# Nanobody variants against a bacterial leucine-rich repeat protein

The target was a bacterial leucine-rich repeat domain-containing protein, possibly a single domain of it.

Target sequence: MPNIDELIRDRLSKDGQVLNLKAQFLREVGAIELVQKESLKEVRALDLSQNGIGDEGVKALAQSTVLVNLRNLNLASNSITDIGAKYLATSKHLTKLRSLQLVVNDISEQGEKMLRNSTDLLSLTSLKFRV

Starting nanobody (VHH): EVQLVESGGGLVKPGGSLRLSCAASGRLDNILFMAWFRQAPGKEREFVSAIFSDGIIKYADSVKGRFTISRDNAKNSLYLQMNSLRAEDTAVYYCAAKQYGVVGGPYPGIVYWGQGTLVTVSS

Folding the sequences together gives this model.
């Protein structure tokens, strides 16, 4: 598992608002550790594509009290299922999220409906499941 | 393109009842749900209740059994009957309407908000 503190130091933008962690082999454990880091409090754009995060990693993201300013989240290619979609759709903390990319995952039409019908993710203007 | 105007707020004693109304106008032909939210002083806005276009109704746990949401399609109005009111129900209540997004497309739809109506539950 990569060193999360080193990744943040090397990849977090100077203003603390953009973090690109595409293809860094985080897995579920790396995602769970990442979302606890207070240095991410100001992050607005987070790319976590291709990290093997899974539904449990998504649960940790959705329940994070650190990522409350997040506006753009890329979760492409993370083996997310309808279980992960439900965690996202019911998050009380991602209320500023405007763009959510979920391409190349394992979400069915039922999972898509949960996200579209969310009474919690009311800031979304972009929600993508397919290229 | 959708306009929402709430009314019916006011001062009521604990245990009392109040009925909120939300008049909707504009383009209403693709509304996915209409809903009530509330925001108490110093707190985040929270979900109260929604009625979906397919008839499904959702309630927050804190209001189940006390509040009833209903919709009058002929009048384009949404209602919230609030019974057994408690001090914790004191908040500004907002009407919201969410339009459909294209299924499978990148656009999830737009949420429209009313201006809010104040409900105060006090002795």
């Amino acid at each position: 598992m990569p060193n999360i503190d080193e990744l943040i130091r090397d990849r977090l933008s100077k203003d603390g608002q953009v973090l690109n962690l595409k293809a860094q082999f985080l897995r579920e454990v790396g995602a769970i550790e990442l979302v606890q880091k207070e240095s991410l409090k100001e992050v607005r754009a987070l790319d976590l594509s291709q990290n093997g995060i899974g539904d449990e990693g998504v649960k940790a993201l959705a329940q994070s009290t650190v990522l409350v300013n997040l506006r753009n989240l890329n979760l492409a290619s993370n083996s997310i299922t309808d279980i992960g979609a439900k965690y996202l759709a019911t998050s009380k903390h991602l209320t500023k999220l405007r763009s959510l990319q979920l391409v190349v995952n394992d979400i069915s039409e039922q999972g898509e409906k949960m996200l579209r019908n969310s009474t919690d993710l009311l800031s979304l203007t972009s929600l993508k499941f397919r290229v | 393109e959708v306009q929402l105007v709430e009314s019916g707020g006011g001062l009521v004693k604990p245990g009392g009842s109040l009925r909120l109304s939300c008049a909707a106008s504009g383009r209403l032909d693709n509304i996915l749900f209409m809903a009530w939210f509330r925001q108490a002083p110093g707190k985040e806005r929270e979900f109260v209740s929604a009625i979906f276009s397919d008839g499904i109704i959702k309630y927050a746990d804190s209001v189940k059994g006390r509040f009833t949401i209903s919709r009058d399609n002929a009048k384009n109005s949404l209602y919230l009957q609030m019974n057994s009111l408690r001090a914790e129900d004191t908040a500004v209540y907002y009407c919201a309407a969410k339009q459909y997004g294209v299924v499978g497309g990148p656009y999830p739809g737009i949420v429209y908000w009313g201006q809010g109506t104040l409900v105060t539950v006090s002795s």

The site lay near the target's C-terminus, running from a helix (K113 to N117) through a loop (S118 to T125) into a strand (S126 and L127). Numbering is sequential along each chain and follows no antibody scheme.

All structures and binding outcomes here were computed, not measured. Each design was made from, and compared with, the best one so far, called the reference.

## Design 1: Y107P

Y107P, in the binder's CDR3, scored below the starting design. Neither sequence could be placed reliably on the target, so there were no contacts to explain the difference. The start remained the reference.

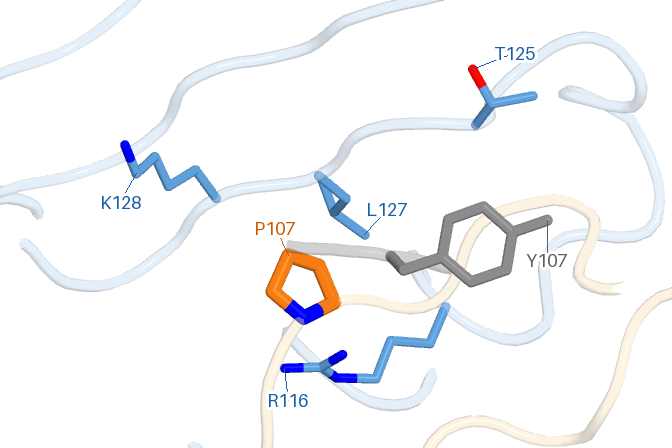
Y107P near target R116, T125, L127 and K128, with the old side chain gray, the new one orange and target residues blue. Each close-up shows one of several predicted models, with close polar atoms joined by dashes; some don't hold up in repeat predictions, and the text doesn't count them.

## Design 2: P106T + I110D

The CDR3 pair P106T + I110D outperformed the start in silico and became the reference. The nanobody now had a defined placement, with T106 grazing target L127 and D110 making no consistent contact. Releasing proline's backbone constraint may have helped, as may exchanging a hydrophobic isoleucine for a charged residue, but neither replacement was tested alone.

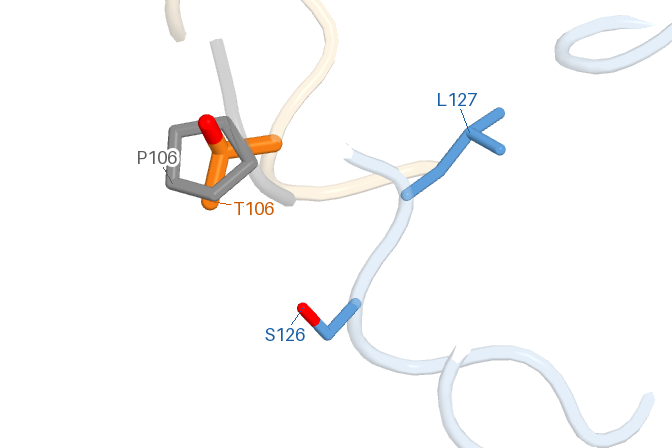
P106T with target S126 and L127.

## Design 3: L32Y + G104E

Combining L32Y in CDR1 with G104E in CDR3 was predicted to be highly damaging. In the reference, L32 rested against target N117, while G104 had no lasting partner. The variant lost its defined placement. Tyrosine may have crowded the helix, or CDR3 may have needed glycine's flexibility.

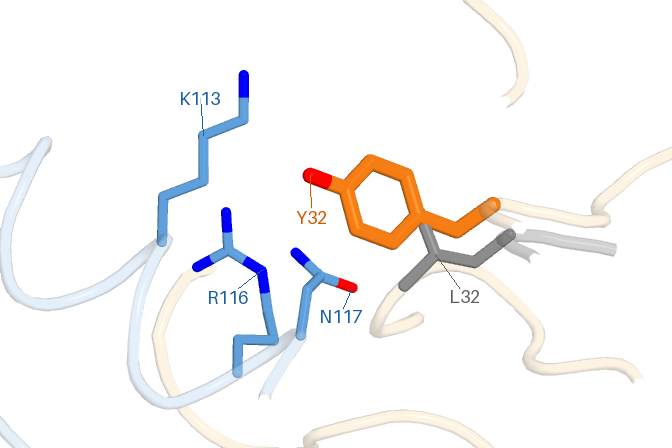
L32Y beside target K113, R116 and N117.

## Design 4: G105L

With G105L in CDR3, the nanobody was predicted to bind worse. The glycine had only brushed target L127, and the leucine variant had no dependable binding orientation. A nearby hydrophobic partner was apparently not enough, perhaps because the loop had no room for a side chain there.

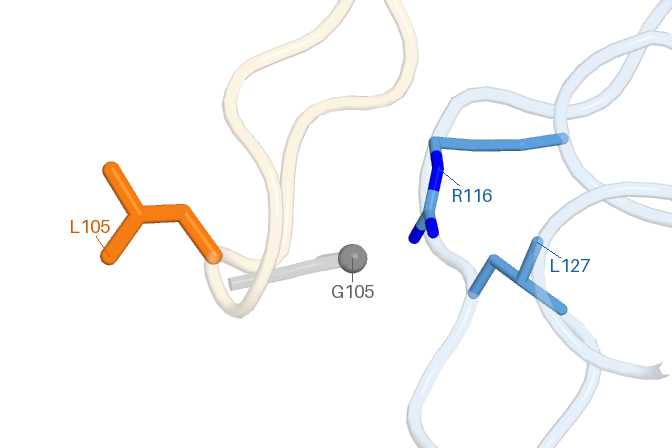
G105L laid onto the reference's pose, with target R116 and L127.

## Design 5: Y107G

Y107G in CDR3 was predicted to stabilize the complex greatly and was carried forward. The tyrosine had made no consistent contact, the glycine only skimmed target R116, and binder F52 lost its packing against target T119.

Those contacts hardly explained so large a gain. Glycine allows backbone angles that other residues disfavor, so it may have let CDR3 settle against the target. That would also fit the poorer result with rigid proline at this position.

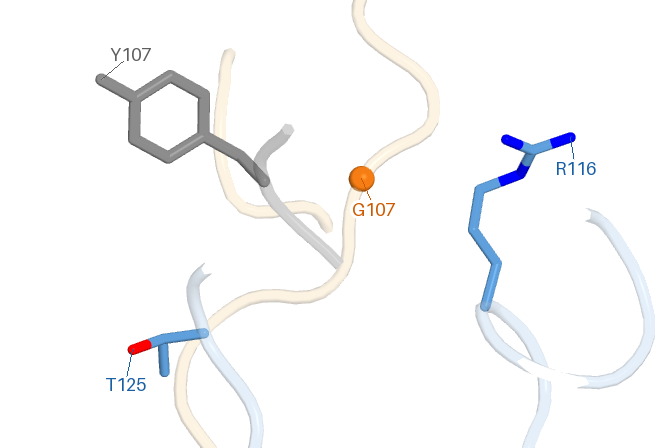
Y107G with target R116 and T125.

## Design 6: T106N + G107L

T106N + G107L, both in CDR3, scored far below the new reference. The backbone of T106 had hydrogen-bonded to target R116, whereas N106 merely packed against it. L107 made glancing contact with target L127, and binder F52 regained its packing on target T119. Losing the hydrogen bond, the glycine or both could have outweighed that added packing.

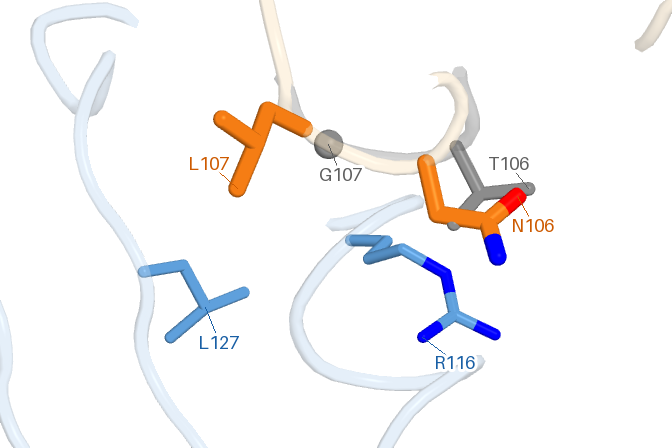
T106N + G107L near target R116 and L127.

## Design 7: F33Y

The CDR1 replacement F33Y was predicted to destabilize the complex severely. F33 had lain against target T119, and with tyrosine no reliable complex emerged. The two side chains differ only by a hydroxyl, which suggested a snug spot with no space or hydrogen-bond partner for that group.

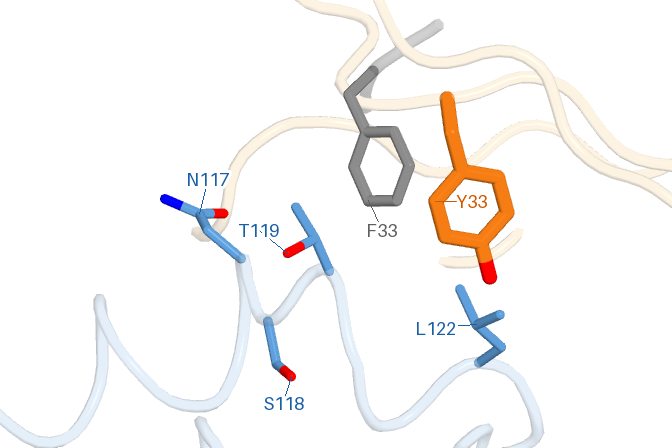
F33Y among target N117, S118, T119 and L122.

## Design 8: D110T

D110T in CDR3 underperformed by a wide margin in silico. Aspartate had lightly touched target T125, while threonine held no regular contact, and the nanobody shifted. Binder K98 traded its hydrogen bonds to the backbone of target L122 and L124 for bonding to that of R116. Binder L32 gained packing on target N117, as did binder P108 on S126.

D110 therefore seemed to act indirectly, perhaps by supporting the shape of CDR3.

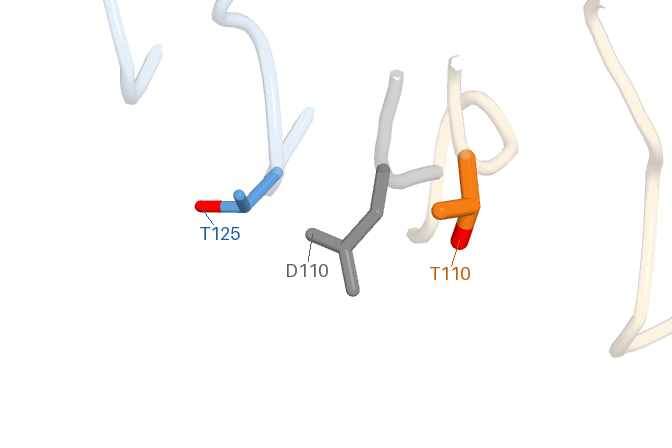
D110T next to target T125.

## Design 9: L32H

The nanobody carrying L32H in CDR1 was predicted to bind far worse. In this reference L32 packed against target R116, and the histidine variant could not be positioned with confidence. Arginine's hydrocarbon stem can make a good partner for leucine. A flat, more polar ring probably suited the helix less well, consistent with the earlier pair containing L32Y.

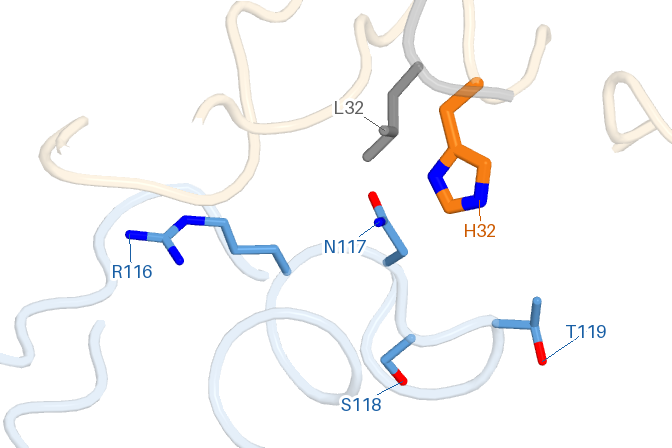
L32H with target R116, N117, S118 and T119.

## Design 10: K98M + T106Y

Together, the CDR3 replacements K98M + T106Y were predicted to be very damaging. K98 had hydrogen-bonded to the backbone of target L122 and L124, and the backbone of T106 to target R116. The variant had no settled placement. Methionine has roughly lysine's reach but lacks the amino group that donates to backbone carbonyls, a plausible cost, although K98M was never tested alone.

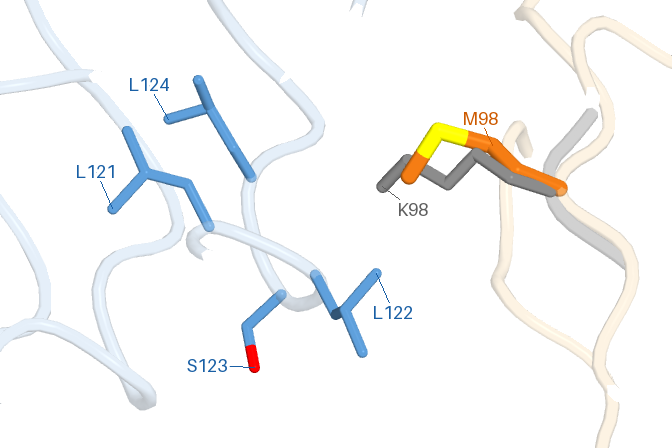
K98M laid onto the reference's pose, with target L121, L122, S123 and L124.

## Design 11: P108S

P108S in CDR3 scored far below the reference. Proline had nestled against target L124, T125 and L127, where the loop meets the strand, and with serine the binding orientation became uncertain. The small polar residue probably gave up both nonpolar packing and a useful restraint on the backbone.

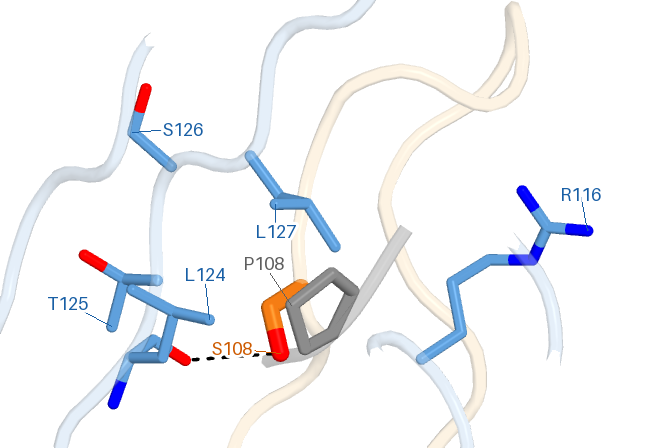
P108S with target R116, L124, T125, S126 and L127.

## Design 12: T106Y

On its own, T106Y in CDR3 underperformed the reference in silico. Its backbone hydrogen bond to target R116 survived, so the contacts left the decline unexplained. The loss was milder than with K98M + T106Y, implying that removing the lysine had added to the damage there.

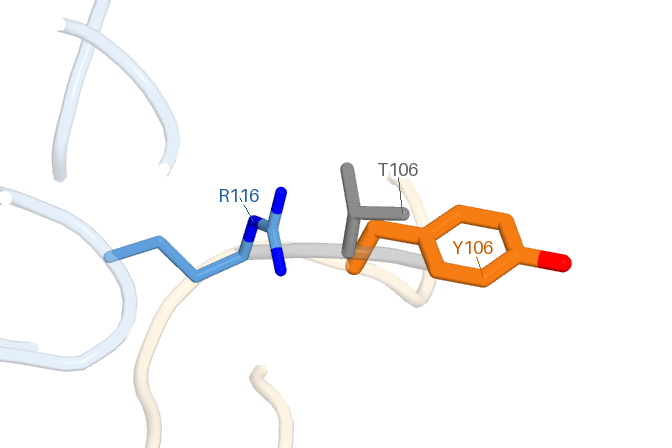
T106Y beside target R116.

## Design 13: F52L + D54Y

The CDR2 pair F52L + D54Y was predicted to destabilize the complex strongly. Both original residues had engaged the target helix, F52 by packing against N117 and D54 through a salt bridge with K113. No trustworthy placement remained afterward. Leucine offered less surface and tyrosine no negative charge, and either could have been responsible.

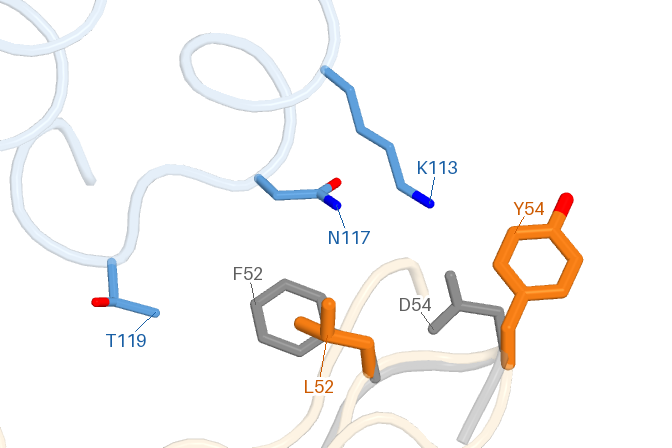
F52L + D54Y laid onto the reference's pose, with target K113, N117 and T119.

## Design 14: P108F

With P108F in CDR3, the nanobody was predicted to bind much worse. Phenylalanine kept proline's packing on target L124 and L127, reached R116 and formed a main-chain hydrogen bond with the backbone of T125. Meanwhile, binder K98 lost its bond to the backbone of target L122.

Richer local contacts thus did not make a better design. Since both serine and phenylalanine fared poorly, proline's particular shape probably mattered.

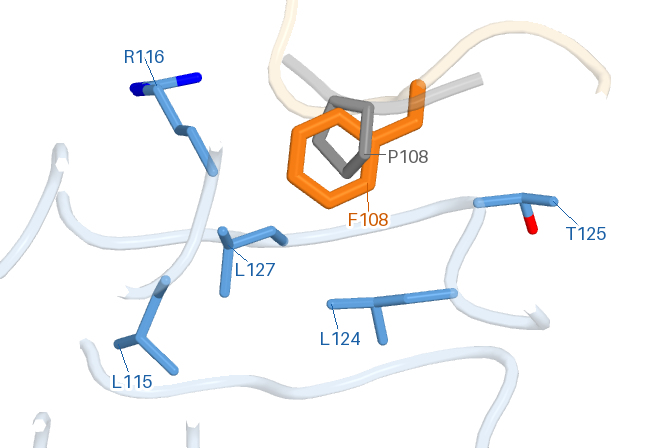
P108F among target L115, R116, L124, T125 and L127.

## Design 15: G109L

G109L in CDR3 was predicted to be advantageous and became the reference. Where glycine had only grazed target L124 and T125, leucine packed against L124, T125 and L127 and made a backbone-to-backbone hydrogen bond with T125.

The nanobody also shifted. Binder K98 moved its hydrogen bonds from the backbone of target L122 and L124 to that of R116 and S118. Binder F52 regained target T119, and binder P108 lost target L124. Covering the target's leucines with a hydrophobic side chain plausibly drove the gain.

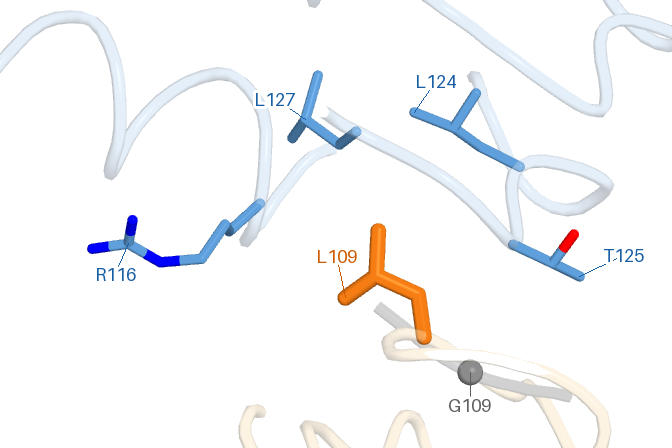
G109L with target R116, L124, T125 and L127.

## The best design overall

Design 15, carrying P106T + Y107G + G109L + I110D, scored far above the start and had a confidently predicted interface.

Final sequence: EVQLVESGGGLVKPGGSLRLSCAASGRLDNILFMAWFRQAPGKEREFVSAIFSDGIIKYADSVKGRFTISRDNAKNSLYLQMNSLRAEDTAVYYCAAKQYGVVGGTGPLDVYWGQGTLVTVSS

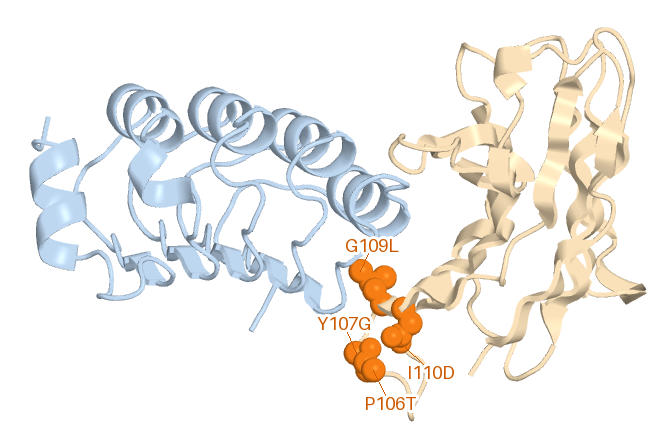
The whole final complex, with the target pale blue, the binder pale orange and side chains that differ from the start as orange spheres.

## What this target wants from a binder

Along the target's helix, the predictions favored nonpolar and aromatic packing with a complementary charge: binder L32 and Y100 against R116, F33 and F52 across N117 and the neighboring T119, and acidic D54 opposite K113.

On the target's loop, binder framework residues F37 and W113 joined V111 around L122, while F47 packed against T119 and K58 hydrogen-bonded to it. These binder positions, like Y100, were never varied. At binder position 98, the predictions favored lysine, which donated hydrogen bonds to the target's backbone.

Toward the strand, they favored a flexible glycine at binder position 107, proline at 108 against target T125 and S126, and leucine at 109 over target L124, T125 and L127. Binder T106 and D110 were also preferred to the alternatives tried, despite lying outside the main final contacts.

The predictions argued against polar rings at binder position 32, an added hydroxyl at 33, bulk at 105 to 107, and replacing P108. On the evidence of paired replacements, they also disfavored giving up K98 or the combination of F52 and D54.